Client: What is the target?

Consultant: It is a helix-turn-helix domain-containing protein from Leifsonia, or possibly one domain of it.

Client: My binder is an 85-residue minibinder. Where does it sit?

The target sequence is: MRSFLSVNEAADELRVQPRTVRDYIRSGRLAATRIGKQYRIRVEDLRLLTGAPASAPTTVAGDGAATTATVILDIDAHDSSIAERLTTLVTAQGFVSGVDAHLSRAAGSRTLRVILSGSAGSVLEAASTIHRAVEAIHA

The starting binder sequence is: SSELERVADRLAEEFAKGKKKVPVTIEGEEHEIELEADKEEKKYYLYIDDKPVFRAPAENYGAEDIKALMAQLPGIYDFYKVINQ

Co-folded model of the target and the binder:
């Protein structure tokens, strides 16, 4: 009985292209063990991604959780170098977490506004990571 | 920081020459920086020590796109340090 799958085998199971599976792995939505450039994916972790047993619908949207969240972070970005670093960091976090992140800055404002939206668990985790990074940049 | 700027410049040159993986030292730590082009999705993916850390659009795949990406290295490394703790 098989407990691990390759990227191609996981793609067949999910009925998506292999590049989609790699995107799930790269974004952290699918756990995988890496051996060199090869990924090994646990069957249990595929089930967590779909959120369903074998009889569940095949739709693979983000977490269809009943709870969504929107978090607004207003971050002190008093010079352009810090603002650029923060913008890059938030972009990286949005990629890794899959959370919708929108950045804005009012003209003349030293504040960078970050708006995170999505499933509550993902949004809260992303906000926590961004906050820790902001503390490190300002330390 | 001039260190990260020098590293970013070297990475931009090496990736523009076609290297996929470049060893660097940042803040006394050795790292391997990898750039992957996905022409089907029209994206670049950046990895630090085999961890994906950034995704950027790849419009024309030229040296200017790579240079613009590497200019973001300070913020990318900030993020890497947080997720690698």
């Amino acid at each position: 009985m098989r407990s691990f799958l390759s990227v191609n085998e996981a793609a067949d199971e999910l009925r998506v292209q292999p590049r989609t599976v790699r995107d799930y792995i790269r974004s952290g939505r699918l756990a995988a063990t890496r051996i060199g450039k090869q990924y090994r994916i646990r069957v249990e972790d595929l089930r967590l991604l779909t959120g369903a047993p074998a009889s569940a619908p095949t739709t693979v949207a983000g977490d269809g959780a009943a709870t969504t969240a929107t978090v607004i972070l207003d971050i002190d970005a008093h010079d352009s170098s810090i603002a650029e670093r923060l913008t890059t960091l938030v972009t990286a976090q949005g990629f890794v977490s899959g959370v919708d992140a929108h950045l804005s800055r009012a003209a003349g404002s030293r504040t960078l506004r970050v708006i995170l939206s999505g499933s509550a668990g993902s949004v809260l985790e992303a906000a926590s990571t961004i906050h820790r990074a902001v503390e490190a940049i300002h330390a | 920081s001039s260190e990260l700027e020098r590293v970013a410049d070297r990475l931009a040159e090496e990736f523009a020459k076609g290297k996929k993986k470049v060893p660097v030292t940042i803040e006394g730590e050795e790292h391997e920086i990898e750039l992957e082009a996905d022409k089907e999705e029209k994206k670049y993916y950046l990895y630090i020590d085999d961890k994906p850390v950034f995704r950027a659009p790849a419009e024309n795949y030229g040296a200017e796109d790579i240079k613009a990406l590497m200019a973001q290295l300070p913020g990318i490394y900030d993020f890497y340090k947080v997720i690698n703790q």

Consultant: The site is largely helical, combining the target's R19 to G28 region, the stretch from R85 to V96, and T129, R132, A133 and I137. The binder meets it with its second helix and its strands. Every structure and outcome I describe is computed, not measured.

Client: The first mutant changes E to V at position 40, Y to E at position 45 and Q to D at position 72. What would you expect that to do to binding?

Consultant: Loop residue E40 has no steady contact, Y45 on the third strand rests on target F95, and Q72 on the second helix hydrogen-bonds to target T88. The mutations are predicted to weaken binding greatly, and no reliable pose emerges. Acids may suit those uncharged partners poorly, but no single mutation can be blamed.

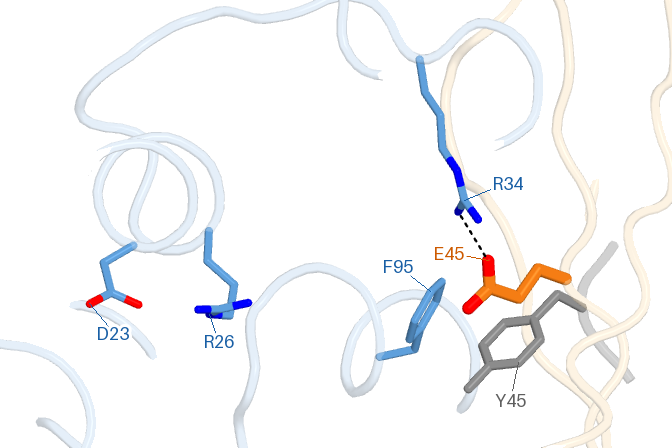
Y to E at position 45 near target D23, R26, R34 and F95, with the old side chain gray, the new one orange and target residues blue. Dashes in these pictures mark polar contacts in a single prediction; the description keeps to bonds found in a majority of the models.

Client: Would D to E at position 50, Q to A at position 72 and V to L at position 82 together be expected to raise or lower binding?

Consultant: D50 is in a loop without a steady partner, Q72 bonds to target T88, and V82 on the second helix lies against target T129, R132 and A133. They are predicted to lower it sharply, leaving the placement uncertain. Alanine cannot supply a side-chain hydrogen bond and leucine may be too bulky, though the effects cannot be separated.

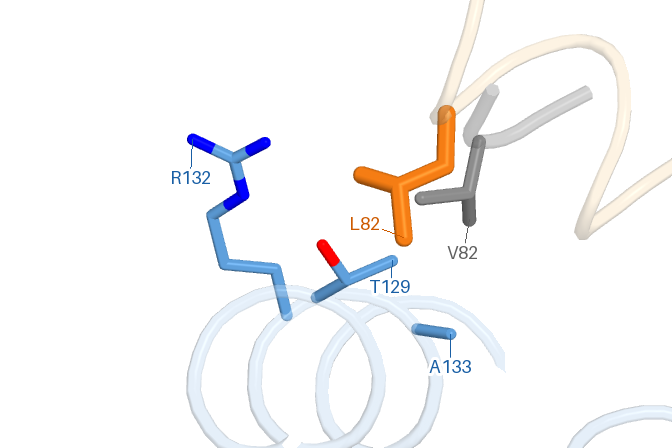
V to L at position 82, with target T129, R132 and A133.

Client: True or false: G to A at position 75 is predicted to cost binding.

Consultant: G75, on the second helix, only grazes target R85, T88 and L89. True, a large loss is predicted, with no dependable pose. The helices probably approach too closely here to admit even a methyl group.

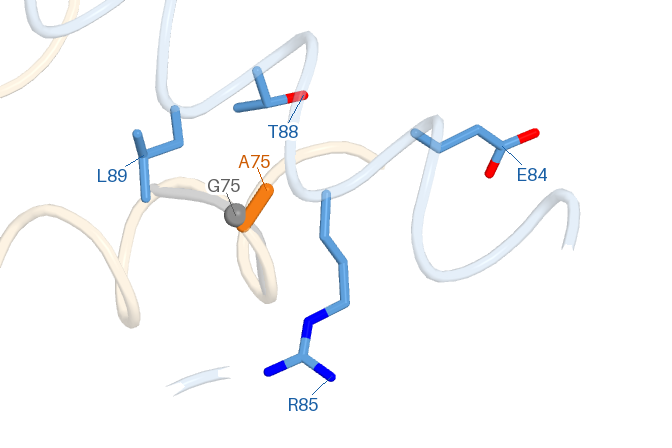
G to A at position 75, laid onto the earlier pose, with target E84, R85, T88 and L89.

Client: Which way does computed affinity move with F to V at position 54?

Consultant: F54, on the fourth strand, covers target T88, T91 and A92. Predicted affinity moves steeply downward, and the binder finds no settled position. Valine is hydrophobic too, but presumably too short to cover that patch.

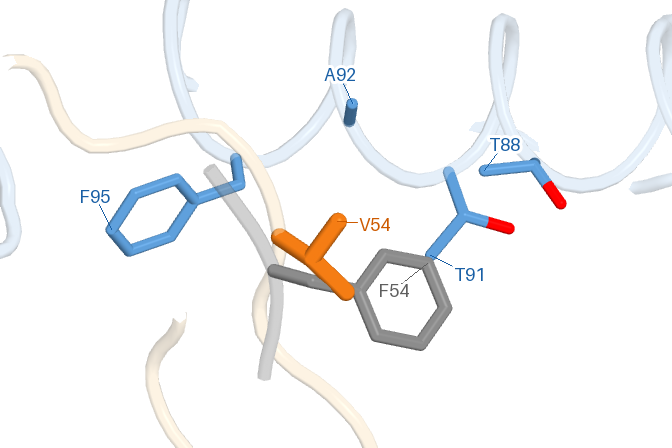
F to V at position 54, with target T88, T91, A92 and F95.

Client: What do you expect from E to D at position 34, F to M at position 54 and D to N at position 78?

Consultant: E34, on the second strand, forms a salt bridge with target K37, and F54 covers the patch just described. D78, on the second helix, pairs with target R85 and touches I137. Modelled binding is much weaker, with no trustworthy pose. Shortening an acid, removing a ring and neutralizing a charge could each contribute.

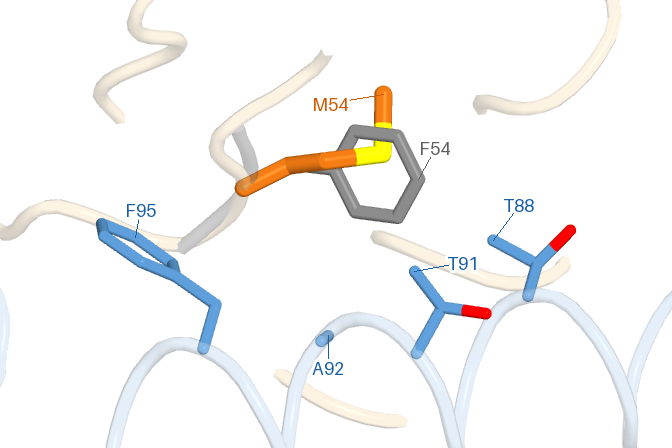
F to M at position 54, laid onto the earlier pose, with target T88, T91, A92 and F95.

Client: Would Y to I at position 45 be expected to raise or lower binding?

Consultant: The tyrosine leans on target F95. Isoleucine is predicted to lower binding considerably, and the complex becomes uncertain. Hydrophobicity alone seems insufficient, since a branched side chain lacks the ring's reach and flat face.

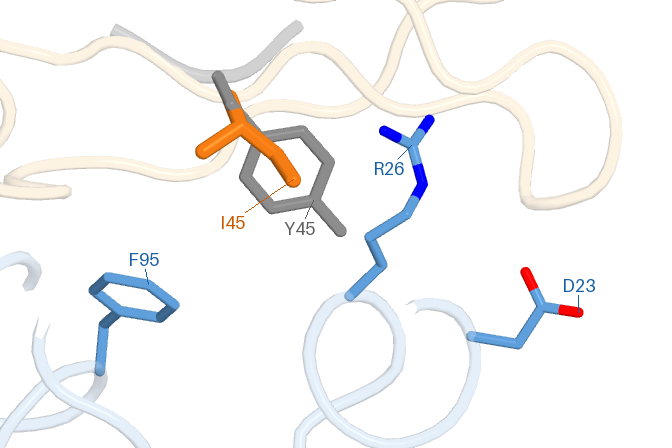
Y to I at position 45, with target D23, R26 and F95.

Client: True or false: Y to S at position 45 is expected to cost binding.

Consultant: This replaces the same ring beside target F95. True, the computed loss is large, again without a credible pose. Serine keeps a hydroxyl but on a much shorter side chain, suggesting that tyrosine's size and shape matter.

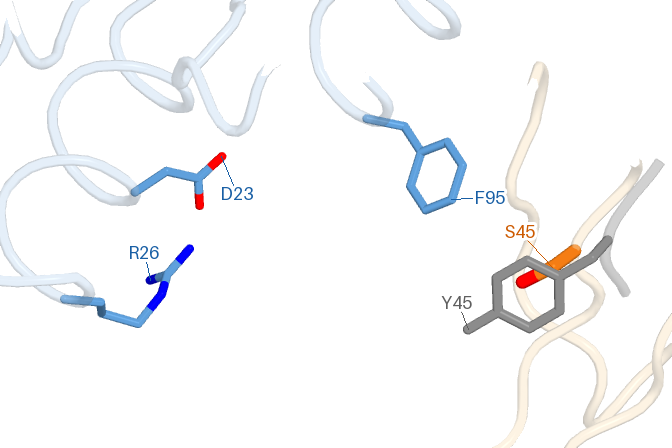
Y to S at position 45, with target D23, R26 and F95.

Client: Which way does modelled affinity move with Q to R at position 72?

Consultant: Glutamine both packs against and hydrogen-bonds to target T88. Predicted affinity moves upward, and this mutant becomes the baseline. Arginine keeps both interactions, so the contacts do not explain the gain. Its longer side chain may present a donor at a better angle.

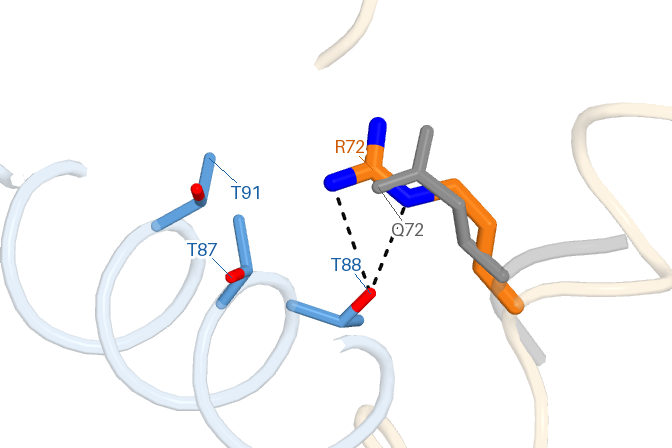
Q to R at position 72, with target T87, T88 and T91.

Client: What would you expect R to Q at position 55 to do to binding?

Consultant: R55, on the fourth strand, lies against target F95. The mutation is predicted to do little, so the baseline stands. Glutamine touches F95 too, which suggests that this contact needs no positive charge.

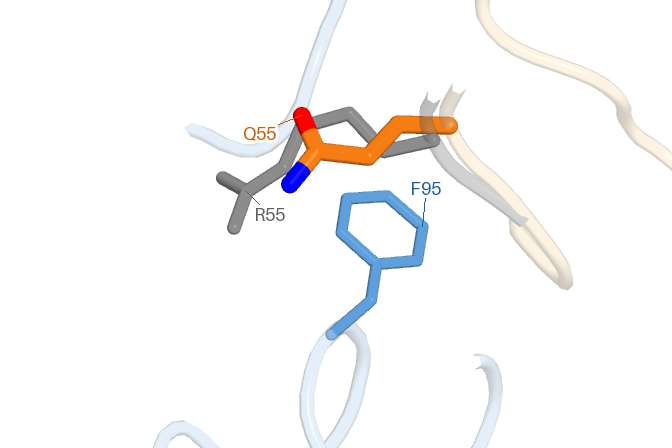
R to Q at position 55, with target F95.

Client: Is D to P at position 50 predicted to raise or lower binding?

Consultant: In the present baseline, this loop residue makes a backbone hydrogen bond to target Q38. Neither; computed binding is about level, and D50 stays. Proline has no steady contact and the pose shifts, separating binder E34 and Y47 from target K37, and binder Y45 from target G36. Those contacts appear dispensable.

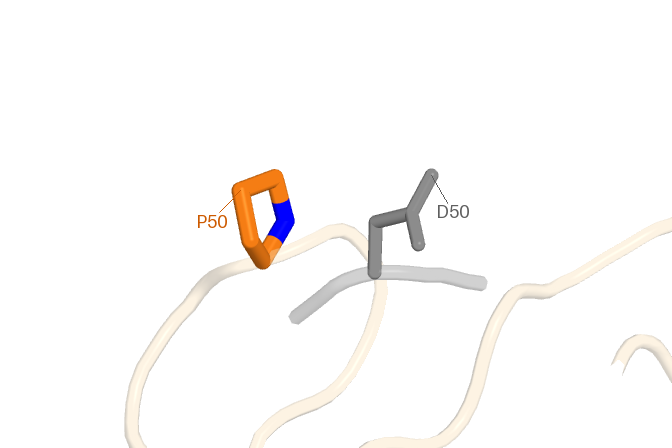
D to P at position 50, with no target residue close enough to be drawn.

Client: True or false: R to M at position 72 is expected to cost binding.

Consultant: The arginine packs against target T88 and hydrogen-bonds to it. True, predicted binding falls heavily and no convincing pose remains. Methionine is long and flexible but cannot donate a side-chain hydrogen bond, as glutamine and arginine can. That ability probably matters here.

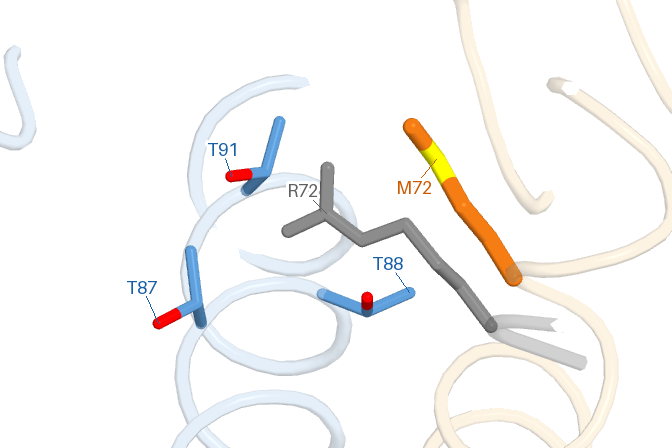
R to M at position 72, with target T87, T88 and T91.

Client: Which way does predicted affinity move with V to A at position 82?

Consultant: Valine presses against target T129, R132 and A133. Modelled affinity moves strongly upward, so A82 joins R72 in the baseline. Alanine still touches T129 and A133 and gains a backbone hydrogen bond to R132. The smaller, helix-friendly residue probably lets the binder settle closer, consistent with the earlier suspicion about leucine.

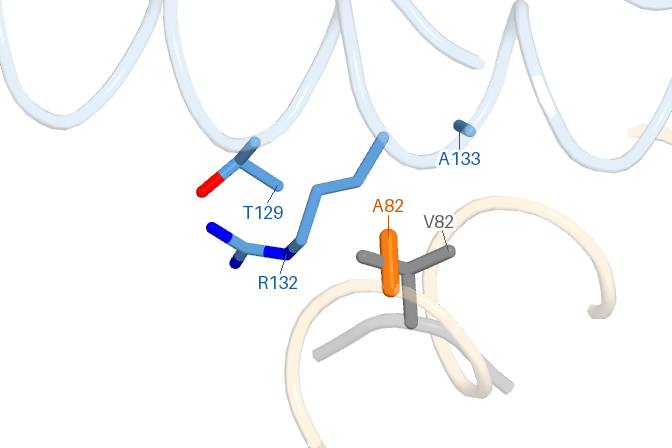
V to A at position 82, with target T129, R132 and A133.

Client: What do you expect from F to M at position 79?

Consultant: F79, on the second helix, contacts target L89, A92, Q93, V96 and T129. Predicted binding barely changes, and the baseline holds. Methionine keeps A92, Q93 and V96 and loses the other two, while binder I83 now reaches V96. A flexible hydrophobic side chain apparently serves as well as a ring.

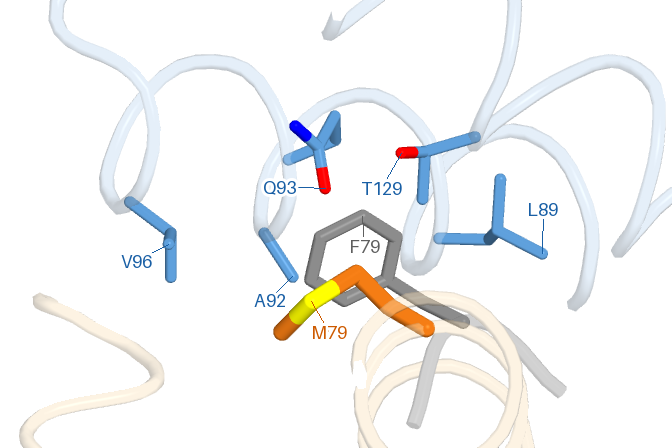
F to M at position 79, with target L89, A92, Q93, V96 and T129.

Client: Would G to D at position 75 be expected to raise or lower binding?

Consultant: The glycine just brushes target R85, T88 and L89. Aspartate is predicted to lower binding a great deal. It touches T88 and forms a salt bridge with R85, but the pose shifts: binder P74 loses R85, and binder D78 loses both R85 and I137. As with alanine, there seems to be no room, and the new bridge comes at the expense of an existing one.

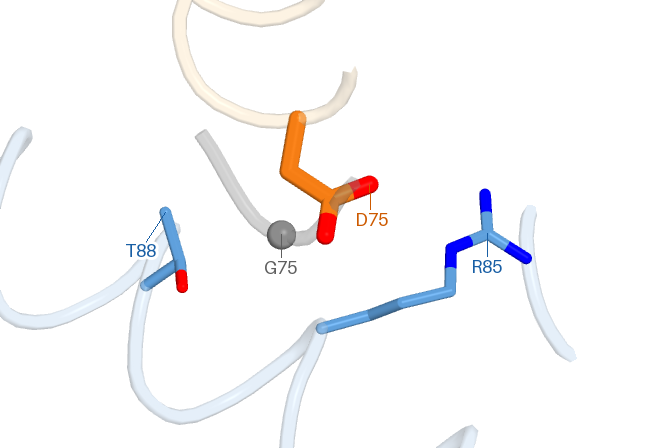
G to D at position 75, with target R85 and T88.

Client: True or false: E to D at position 36 is expected to cost binding.

Consultant: E36, on the second strand, pairs with target R34. False; binding is predicted to hold about steady, and the baseline is unchanged. Aspartate pairs with target R26 instead, while binder E41 comes near the like-charged target D23. With several basic residues nearby, either acid can presumably find a partner.

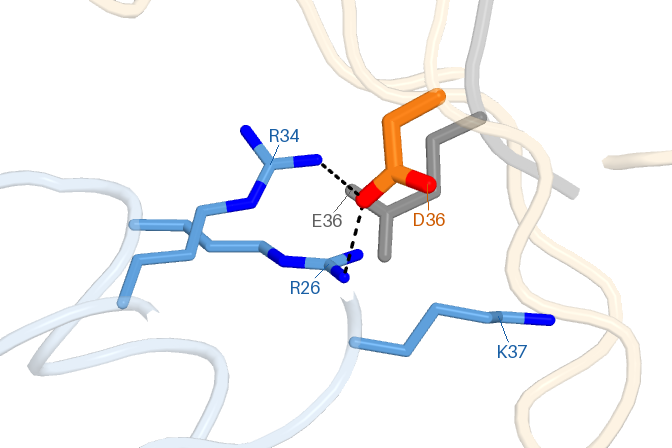
E to D at position 36, with target R26, R34 and K37.

Client: Which way does predicted affinity move with E to Y at position 40?

Consultant: This loop glutamate has no lasting target contact. Computed affinity stays roughly put, so E40 remains. Tyrosine finds no steady partner either, although binder E41 gains a salt bridge with target R22. Position 40 seems to lie outside the working interface.

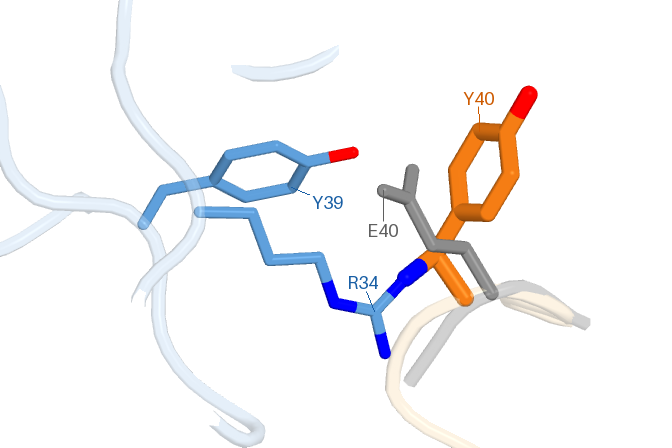
E to Y at position 40, with the old binder laid onto the new pose, and target R34 and Y39.

Client: What would D to E at position 65, P to E at position 74 and F to M at position 79 do together?

Consultant: All are on the second helix. D65 has no steady partner, P74 rests on target R85, and F79 lies in the patch around target A92 and V96. They are predicted to strengthen binding, and all three enter the baseline. E65 remains free, while E74 keeps the packing on R85 and adds a salt bridge. M79 touches target L89, A92, Q93 and V96, and binder I83 gains V96. Since methionine alone made little difference, the bridge is a plausible cause, but no mutant isolates it.

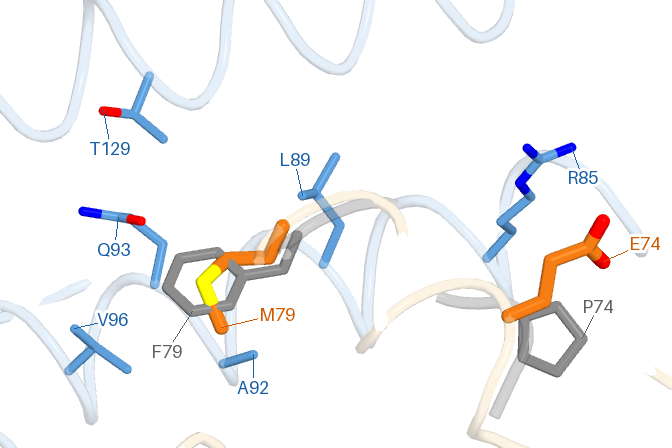
F to M at position 79 and P to E at position 74, with target R85, L89, A92, Q93, V96 and T129.

Client: Is D to A at position 78 predicted to raise or lower binding?

Consultant: D78 forms a salt bridge with target R85 and touches I137. Alanine is expected to lower binding severely, with no well-defined pose. Binder E74 apparently cannot stand in for this acid, whose importance also fits the result for the mutant containing N78.

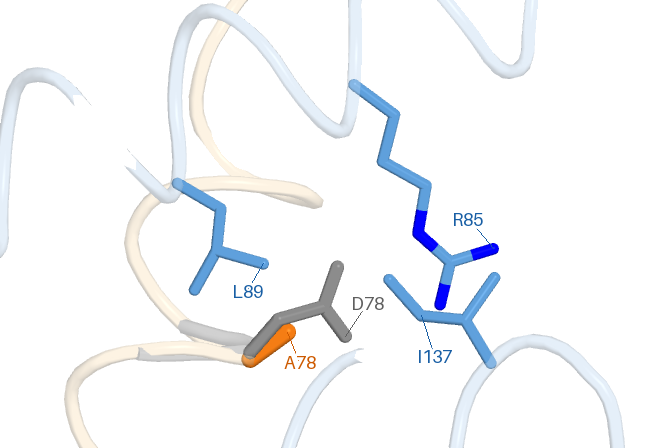
D to A at position 78, laid onto the earlier pose, with target R85, L89 and I137.

Client: True or false: R to S at position 55, R to A at position 72 and Q to R at position 85 together are predicted to cost binding.

Consultant: R55 now pairs with target D23 besides touching F95, and R72 bonds to target T88. The binder's terminal Q85 only skims target R132. True, a major loss is expected, and the pose is unresolved. Losing the donor at 72 fits the methionine result, but serine's shortness or repulsion between the new arginine and target R132 could also contribute.

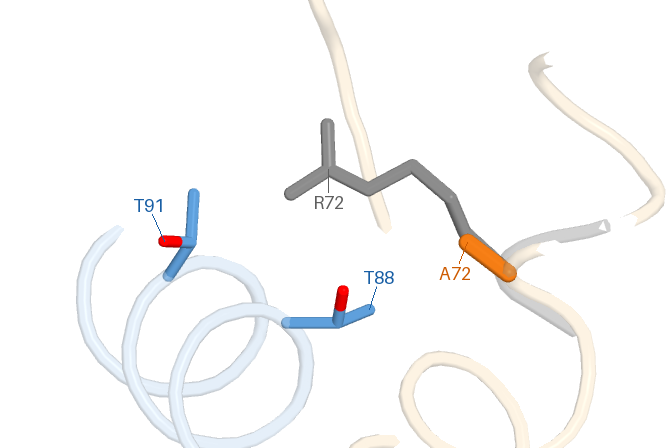
R to A at position 72, laid onto the earlier pose, with target T88 and T91.

Client: Which design is best overall?

Consultant: The baseline carrying E65, R72, E74, M79 and A82. It is predicted to bind far better than the starting design, with a confidently modelled interface.

Its sequence is: SSELERVADRLAEEFAKGKKKVPVTIEGEEHEIELEADKEEKKYYLYIDDKPVFRAPAENYGAEEIKALMARLEGIYDMYKAINQ

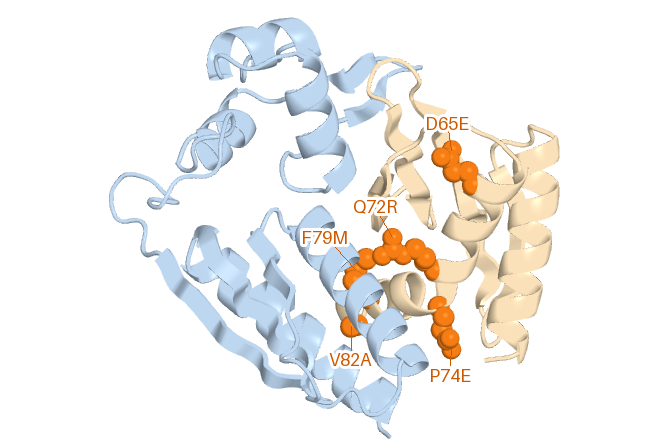
The whole final complex, with the target pale blue, the binder pale orange and side chains that differ from the start as orange spheres.

Client: So what does this target want from a binder?

Consultant: The predictions favor a closely fitting helix with aromatic strand residues beside it. On the helix, they favor a long hydrogen-bond donor at 72 for target T88, glycine at 75, and alanine at 82 against target T129 and A133. Target R85 calls for an acid at 78, probably helped by another at 74. Either phenylalanine or methionine suits 79, and binder I76 and I83 add hydrophobic contact.

On the strands, they favor phenylalanine at 54 over target T88, T91 and A92, and tyrosine at 45, which in the final model touches target F95 and hydrogen-bonds to D23 and R26. Binder E36, D38 and E41 also pair with that arginine. Positions 36, 40, 50 and 55 each tolerate the single substitution tried there. Avoid a side chain at 75, bulk at 82, replacing the rings at 45 and 54, and removing the donor at 72 or the charge at 78.